# Designing an antibody Fv against a Paucidesulfovibrio Hpt domain-containing protein

Target sequence: MGQRVDFDPDALMQNLEYDRELLCELLQAYVEDAPIRLAALTSSVENDEPGGVVTAAHSLKGMSSVIRVNGLEQQALELEMAGRDGDMDKIRTLFSTFQHDLERVLVQAREYLATN

Starting Fv, with heavy and light chains each numbered sequentially: VH: EVQLQESGPSLVKPSQTLSLTCSVTGDSIDNGRWSWIRKFPGNKLEYMGYIFGDLLTLYHPSLKSRISITRDTSKNQHYLQLSSVTTEDTATYYCANLAKDYWGEGTLVTVSA VL: DIVLTQSPATLSVTPGDSVSLSCRASQSVSNKLHWYQQKSHESPRLLIKYASTLESGIPSRFSGSGSGTDFTLSINSVETEDFGMYFCQQRHRSLFTFGGGTKLEIK

This is the structural model for those sequences.
């Protein structure tokens, strides 16, 4: 059983020099854009397009890094590498966990925005 | 050692687009607030704006209609474009990451007919 | 926009003098006020962060004080390398702003 992937607003605040306005703007952009990139990744997985997996995973890796969710960043890196290898079986295995964890982080980000 | 270096034209004609490149070595631009700042004749500093990842940009309201800040992580560069320049845009332009106290050397851009 | 007003615009001193530079904000910036030095032909250099915290490598003759709207940079016993421009900067709002600067020059 893997370790739970969570959004940590305190870690992000420290990285942003305690700029709450910036933190909320970054989270708003994330909750708007990450679902779009996840849909692109999902399509590439469904259509057996490892090149599309590389592109979408690379983008989601960067977005996860910006909001300091190391677990998602690592999973996106693994998806990107599997895509470069053309290994669709590994991609499908990694994708299931990644989709679940990303959706969990989205809920947490939206909850933070609703209360701050 | 981290270095930021601005490059681009030193002379631009009014109504043209000013395009500058910030090349970063010794650190990654993947995260953080990567900014452009300019210093006018008379020593006034203006914070022009920033890019944060591919996720967020912020621009000075007076520049919002004509400024664009973009990046290319494969080259570890970020860019300033300022359209429709006038002589009032004559300044020394710096790229910076203020949180880390990284500053480029600055590049003087003169807007003149 | 948060406006930062620095005074005086120019301060003429003899090396060895002690001086204070003022920065006033148009609204509270809490402690998110920083001080920069810029010498001729150089990029700005951070001196003081968060109103009063000395940046690593900056001589102890520099100090900062204040909070909210009124801030002071102090230099005890000015040295010849201290002449140049001094700017305050706020990072309380995402659109950072700079003060108009104080020129410290030799009398």
């Amino acid at each position: 059983m893997g370790q739970r992937v969570d959004f940590d607003p305190d870690a992000l605040m420290q990285n942003l020099e305690y700029d709450r306005e910036l933190l909320c703007e970054l989270l708003q952009a994330y909750v708007e854009d990450a679902p779009i990139r996840l849909a692109a990744l999902t399509s590439s997985v469904e259509n057996d397009e490892p090149g599309g997996v590389v592109t979408a995973a690379h983008s989601l890796k960067g977005m996860s890094s910006v909001i300091r969710v190391n677990g998602l960043e690592q999973q996106a890196l693994e998806l990107e590498m599997a895509g470069r290898d053309g290994d669709m079986d590994k991609i499908r295995t990694l994708f299931s966990t990644f989709q679940h964890d990303l959706e969990r982080v989205l809920v947490q980000a939206r909850e933070y925005l609703a209360t701050n | 050692e981290v270095q930021l270096q601005e490059s681009g034209p030193s002379l631009v004609k009014p109504s043209q687009t000013l395009s500058l490149t910030c090349s970063v070595t010794g650190d990654s631009i993947d995260n953080g607030r990567w900014s452009w700042i300019r210093k006018f004749p008379g020593n006034k500093l203006e914070y022009m704006g920033y890019i944060f990842g591919d996720l967020l940009t912020l621009y000075h309201p007076s520049l919002k209609s004509r400024i664009s800040i973009t990046r290319d992580t494969s080259k570890n560069q970020h860019y300033l474009q300022l359209s429709s320049v006038t002589t009032e845009d004559t300044a020394t332009y710096y790229c910076a990451n203020l949180a880390k106290d990284y500053w480029g050397e600055g590049t003087l851009v003169t807007v003149s007919a | 926009d948060i406006v930062l007003t620095q005074s005086p615009a120019t301060l003429s001193v003899t090396p060895g003098d002690s001086v204070s530079l003022s920065c006033r904000a148009s609204q509270s910036v809490s402690n998110k006020l920083h001080w920069y030095q810029q010498k001729s032909h150089e990029s700005p250099r951070l001196l003081i962060k968060y109103a009063s915290t000395l940046e690593s490598g900056i001589p102890s003759r520099f100090s900062g004080s204040g909070s909210g709207t009124d801030f002071t940079l102090s230099i005890n016993s000015v040295e010849t390398e201290d002449f140049g421009m001094y700017f305050c900067q706020q990072r309380h709002r995402s659109l950072f702003t700079f003060g108009g600067g104080t020129k410290l020059e030799i009398k």

All structures and binding outcomes here are computed predictions, not measurements.

## 1. Heavy S28T, heavy A99N, light S30E

How do heavy S28T, heavy A99N and light S30E affect the starting design?

Predicted binding is greatly improved, and this candidate becomes the current lead. In CDR-H3, heavy A99 only grazes target E17, whereas asparagine's amide hydrogen-bonds to target loop residue D19. Heavy Y50 also gains a hydrogen bond to target E25. The other two positions make no steady contact before or after, so the new bonds are a plausible explanation, though no substitution is tested alone.

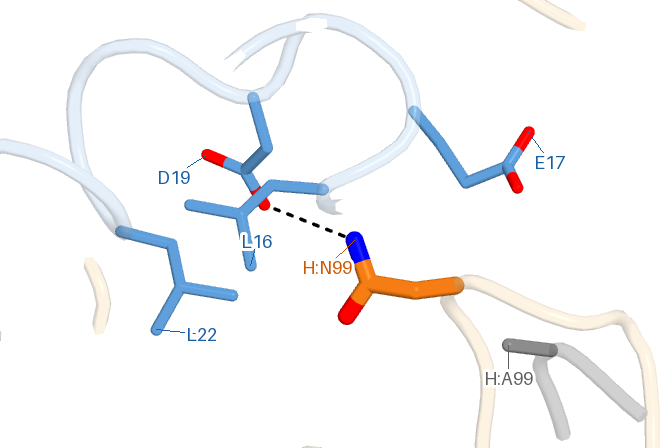
Heavy A99N near target E17 and D19, with the old side chain gray, the new one orange and target residues blue. These views use one predicted model apiece and draw its polar contacts as dashes; the discussion ignores those that don't recur across predictions.

## 2. Heavy R33K, Y50F, L56R

What follows from heavy R33K, Y50F and L56R?

Computed binding drops sharply, and the candidate cannot be placed reliably. In the current lead, heavy R33 in CDR-H1 forms a salt bridge with target D19. In CDR-H2, heavy Y50 hydrogen-bonds to target E25, and heavy L56 rests against target E25 and L26. Lysine shortens the charge's reach, phenylalanine lacks the hydroxyl, and arginine puts charge beside a leucine; any could contribute.

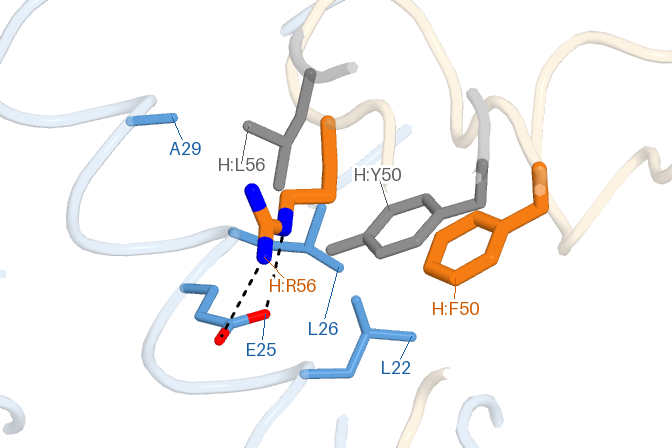
Heavy L56R and Y50F beside target L22, E25, L26 and A29.

## 3. Heavy N31Y, R33S, L56V

Do heavy N31Y, R33S and L56V help or hurt?

They are expected to hurt considerably. Tyrosine trades heavy N31's hydrogen bond to target S65 for one to the target V66 backbone, and lies against target V66 and R68. Serine, however, loses target D19 and L22, while valine keeps only target L26. Heavy N99 also releases target D19, and heavy L55 releases target L26. These losses appear to outweigh the tyrosine's new contacts.

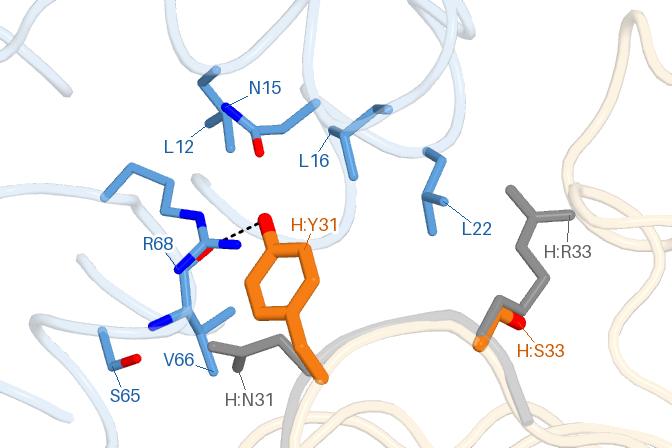
Heavy N31Y and R33S with target L22, S65, V66 and R68.

## 4. Heavy F52H, light Y50K, light S94N

How does a candidate with heavy F52H, light Y50K and light S94N fare?

It is a much poorer predicted binder, with no dependable bound structure. Heavy F52 sits among target L16, L22, L26 and V66, a hydrophobic cluster that probably suits the smaller, more polar histidine less well. Light S94's hydrogen bonds to target E21 and E25 may also suffer, while light Y50 has only a glancing contact with target E17 to lose.

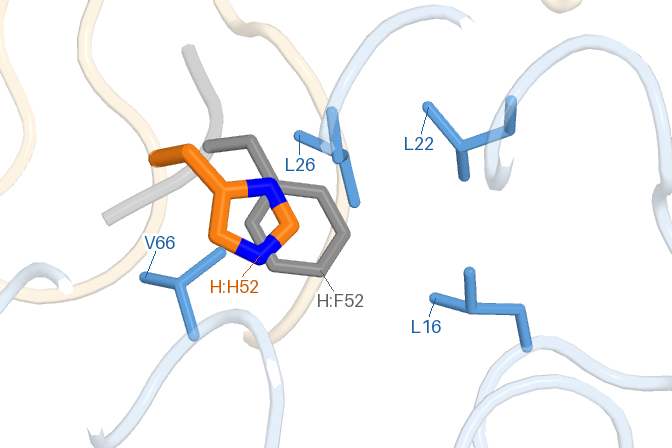
Heavy F52H among target L16, L22, L26 and V66.

## 5. Heavy R33Y, light R93Y, light S94N

What happens when heavy R33Y joins light R93Y and S94N?

Predicted binding is strongly reduced, and the new contacts are uncertain. Tyrosine cannot reproduce heavy R33's salt bridge to target D19. Light R93 and S94, in CDR-L3, both hydrogen-bond through their backbones to target E21 in the current lead. Removing two positive charges near this acidic stretch is a likely cost.

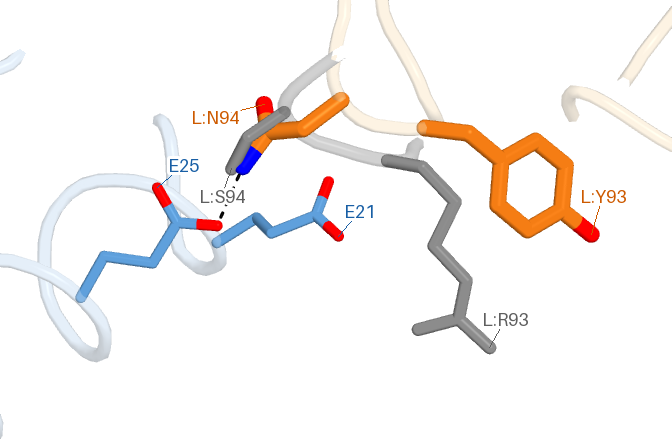
Light S94N and R93Y near target E21 and E25.

## 6. Heavy N31K, G53L

Which way do heavy N31K and G53L move computed binding?

It goes far down, leaving no trustworthy placement. Heavy N31 hydrogen-bonds to target S65, and heavy G53 just brushes target V66. The longer lysine may miss that bond, and leucine may crowd the surface or distort a loop that relies on glycine's flexibility.

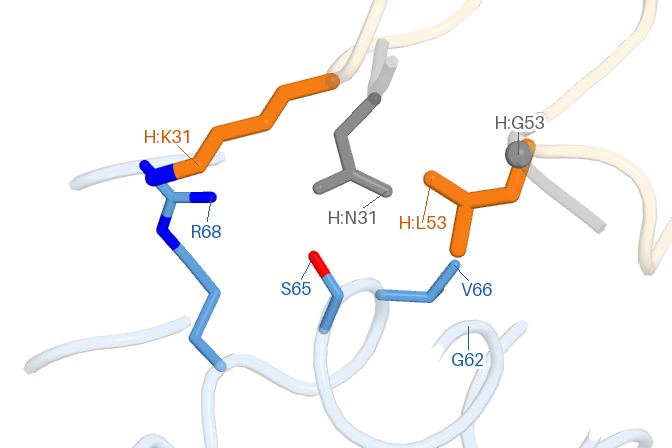
Heavy N31K and G53L, overlaid on the earlier pose, near target G62, S65 and V66.

## 7. Heavy D54A, light S52T, light H92A

What is the effect of heavy D54A with light S52T and H92A?

The candidate is a better predicted binder and becomes the current lead. Heavy D54 skims target G62 and V66, whereas alanine settles against target G62 and M63. A methyl group plausibly suits this uncharged helical patch better than a carboxylate, which is costly to remove from water. Neither light substitution changes its own contacts. Elsewhere, light R93 packs against target E21 and light S94 against target L22, while heavy R33 loses target L22 and heavy N99 loses its bond to target D19.

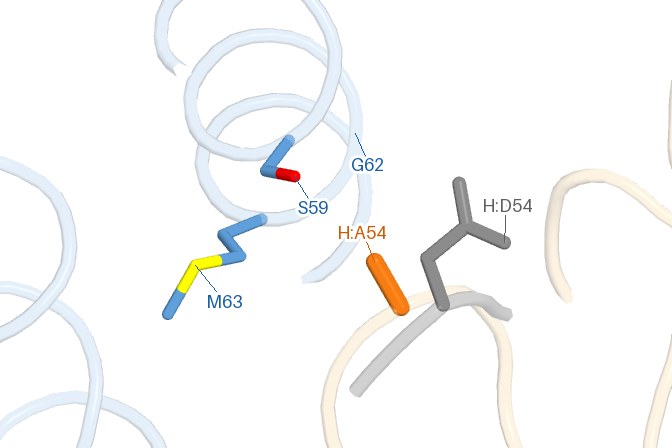
Heavy D54A beside target S59, G62 and M63.

## 8. Heavy F52Y, A54S, N99A

How do heavy F52Y, A54S and N99A compare with the current lead?

Predicted binding is much reduced. Tyrosine keeps phenylalanine's partners, serine only skims target G62 and M63, and heavy position 99 grazes target E17 either way. Light S94 gains a hydrogen bond to target E21 but leaves target L22. New hydroxyls near nonpolar surfaces may be costly, but these modest contact changes do not explain so large a drop.

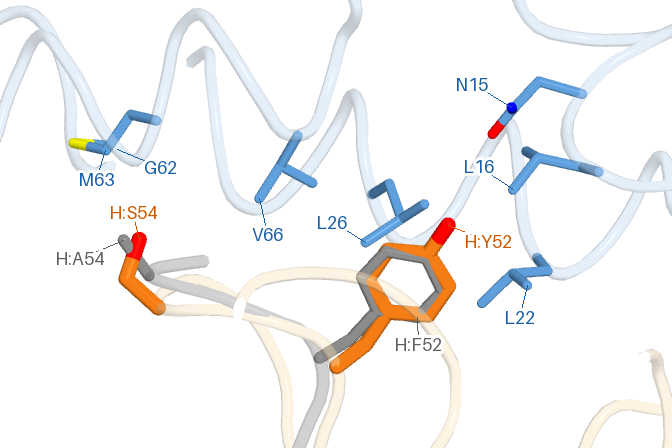
Heavy F52Y and A54S with target L16, L22, L26, G62, M63 and V66.

## 9. Heavy F52R, heavy L56R, light R93G

What comes of combining heavy F52R and L56R with light R93G?

Computed binding falls steeply, and no reliable complex emerges. Heavy F52 and L56 both cover target L26, so two arginines would probably bury charge against a hydrophobic surface. Glycine also removes the light R93 side chain that lies against target E21.

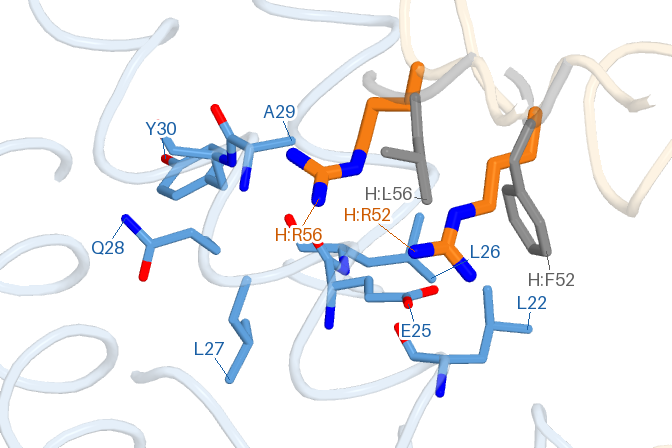
Heavy F52R and L56R, overlaid on the earlier pose, near target L22, E25 and L26.

## 10. Heavy G53M, light R93K, light S94H

Is a candidate with heavy G53M, light R93K and light S94H better or poorer?

It is a far poorer predicted binder, and its placement is uncertain. Methionine adds bulk where heavy G53 brushes target V66, and histidine may not fit where the small light S94 meets target E21, L22 and E25. Lysine preserves light R93's charge near target E21, making it chemically the mildest change.

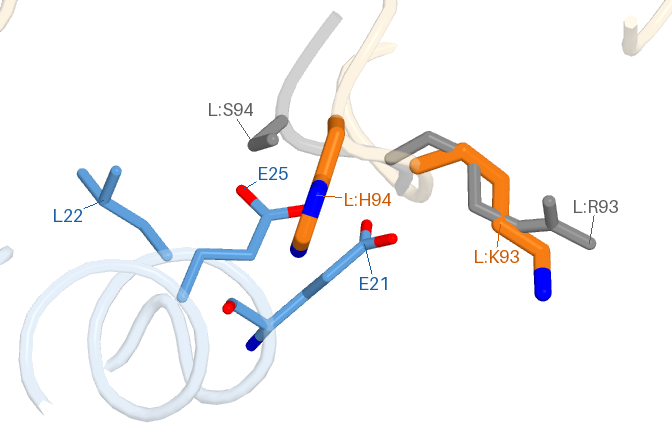
Light S94H and R93K, overlaid on the earlier pose, beside target E21, L22 and E25.

## 11. Heavy N31H, heavy G53A, light R93F

What do heavy N31H, heavy G53A and light R93F do together?

They are expected to hurt badly, and the model settles on no clear arrangement. Histidine may disrupt heavy N31's hydrogen bonds to target S65 and the target V66 backbone, while phenylalanine removes a charge beside target E21. Even alanine might strain the loop at heavy G53, although that effect is not isolated.

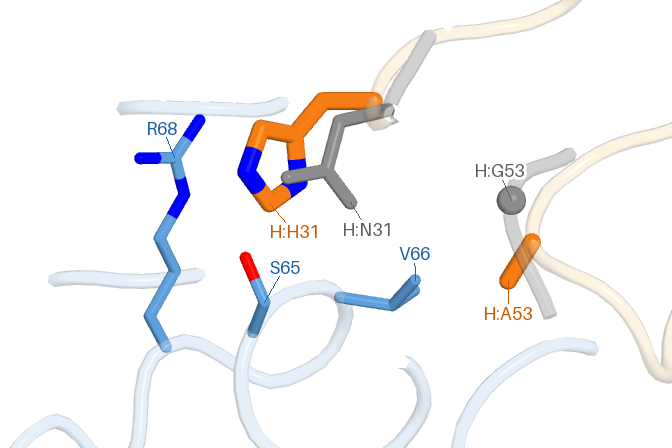
Heavy N31H and G53A, overlaid on the earlier pose, near target S65, V66 and R68.

## 12. Heavy R33I, Y50W, N99S

Where do heavy R33I, Y50W and N99S leave predicted binding?

It is greatly reduced, with no dependable new contacts. Isoleucine cannot form heavy R33's salt bridge to target D19. Tryptophan is bulkier than heavy Y50 beside target L22 and lacks its hydroxyl for target E25. Heavy N99 only grazes target E17 in the current lead, so serine's role is unclear.

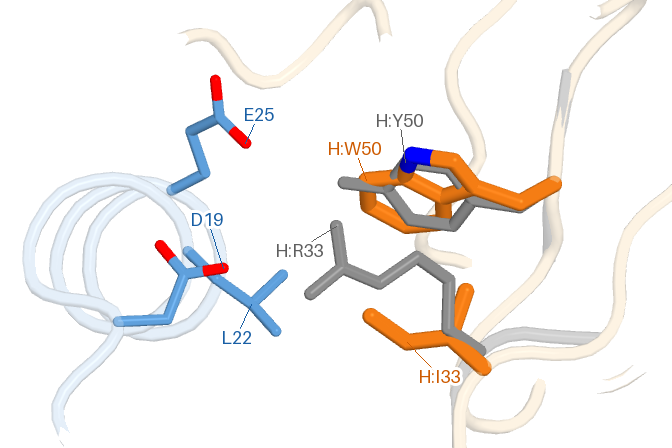
Heavy R33I and Y50W, overlaid on the earlier pose, with target D19, L22 and E25.

## 13. Light R93K, L95I

How does the current lead respond to light R93K and L95I?

Computed binding goes up, and both substitutions are carried forward. Lysine gives up light R93's contact with target E21, and light position 95 has no steady contact either way. The benefit therefore seems indirect, perhaps through a shift in CDR-L3. Light K32 gains a salt bridge to target E21, heavy R33 regains target L22, and heavy N99 again bonds to target D19. Packing is lost between heavy N31 and target V66, and between light S94 and target L22.

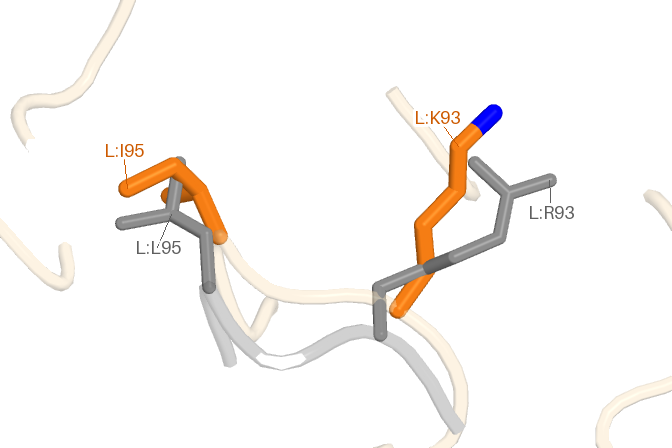
Light R93K and L95I, with the earlier binder overlaid on the candidate's pose and no target residue close enough to draw.

## 14. Heavy L55Q, heavy K100R, light S94R

What results from heavy L55Q and K100R plus light S94R?

Predicted binding is severely reduced, and the bound geometry is unresolved. Heavy L55 nestles among target L26, A29, Y30, M63 and V66, where glutamine's polar amide is probably unwelcome. Arginine may also break light S94's hydrogen bond to target E25. Heavy K100 has only a marginal contact with target E17.

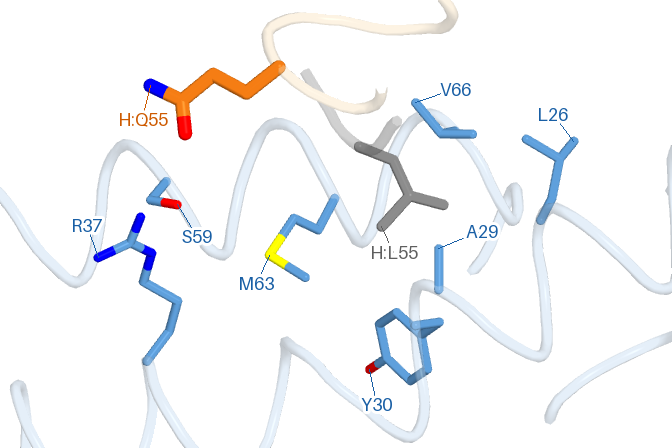
Heavy L55Q, overlaid on the earlier pose, among target L26, A29, Y30, M63 and V66.

## 15. Heavy L56I, N99G

What changes with heavy L56I and N99G?

Computed binding goes down sharply, without a reliable structure. Isoleucine branches nearer the backbone and may not match heavy L56's fit against target E25, L26 and A29. Glycine removes the heavy N99 amide that bonds to target D19. Either could be responsible.

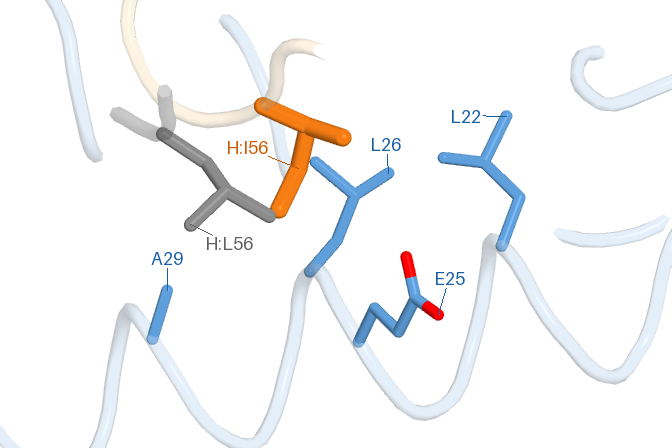
Heavy L56I beside target L22, E25, L26 and A29.

## What the target wants

The best design carries heavy S28T, D54A and A99N with light S30E, S52T, H92A, R93K and L95I. It is a far better predicted binder than the start, with a confidently modelled interface.

Final sequence: VH: EVQLQESGPSLVKPSQTLSLTCSVTGDTIDNGRWSWIRKFPGNKLEYMGYIFGALLTLYHPSLKSRISITRDTSKNQHYLQLSSVTTEDTATYYCANLNKDYWGEGTLVTVSA VL: DIVLTQSPATLSVTPGDSVSLSCRASQSVENKLHWYQQKSHESPRLLIKYATTLESGIPSRFSGSGSGTDFTLSINSVETEDFGMYFCQQRAKSIFTFGGGTKLEIK

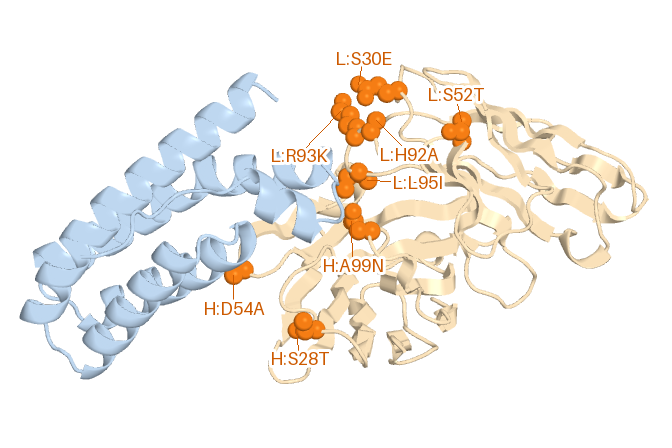
The final complex, with the target pale blue, the binder pale orange and side chains that differ from the start as orange spheres.

The predictions favor a hydrophobic CDR-H2 against the target's helices: aromatic heavy F52, leucines at heavy 55 and 56, and a small nonpolar heavy A54 against target G62. Beside this core, they favor positive charges and hydrogen-bond donors facing the target's acids: heavy R33 and N99 for target D19, light K32 for target E21, and heavy Y50 and light S94 for target E25.

They disfavor candidates that add polarity to the core, reshape heavy L56, or replace heavy N31, heavy R33, heavy G53 or light S94. Because the substitutions always come in groups, each single-position preference remains an inference.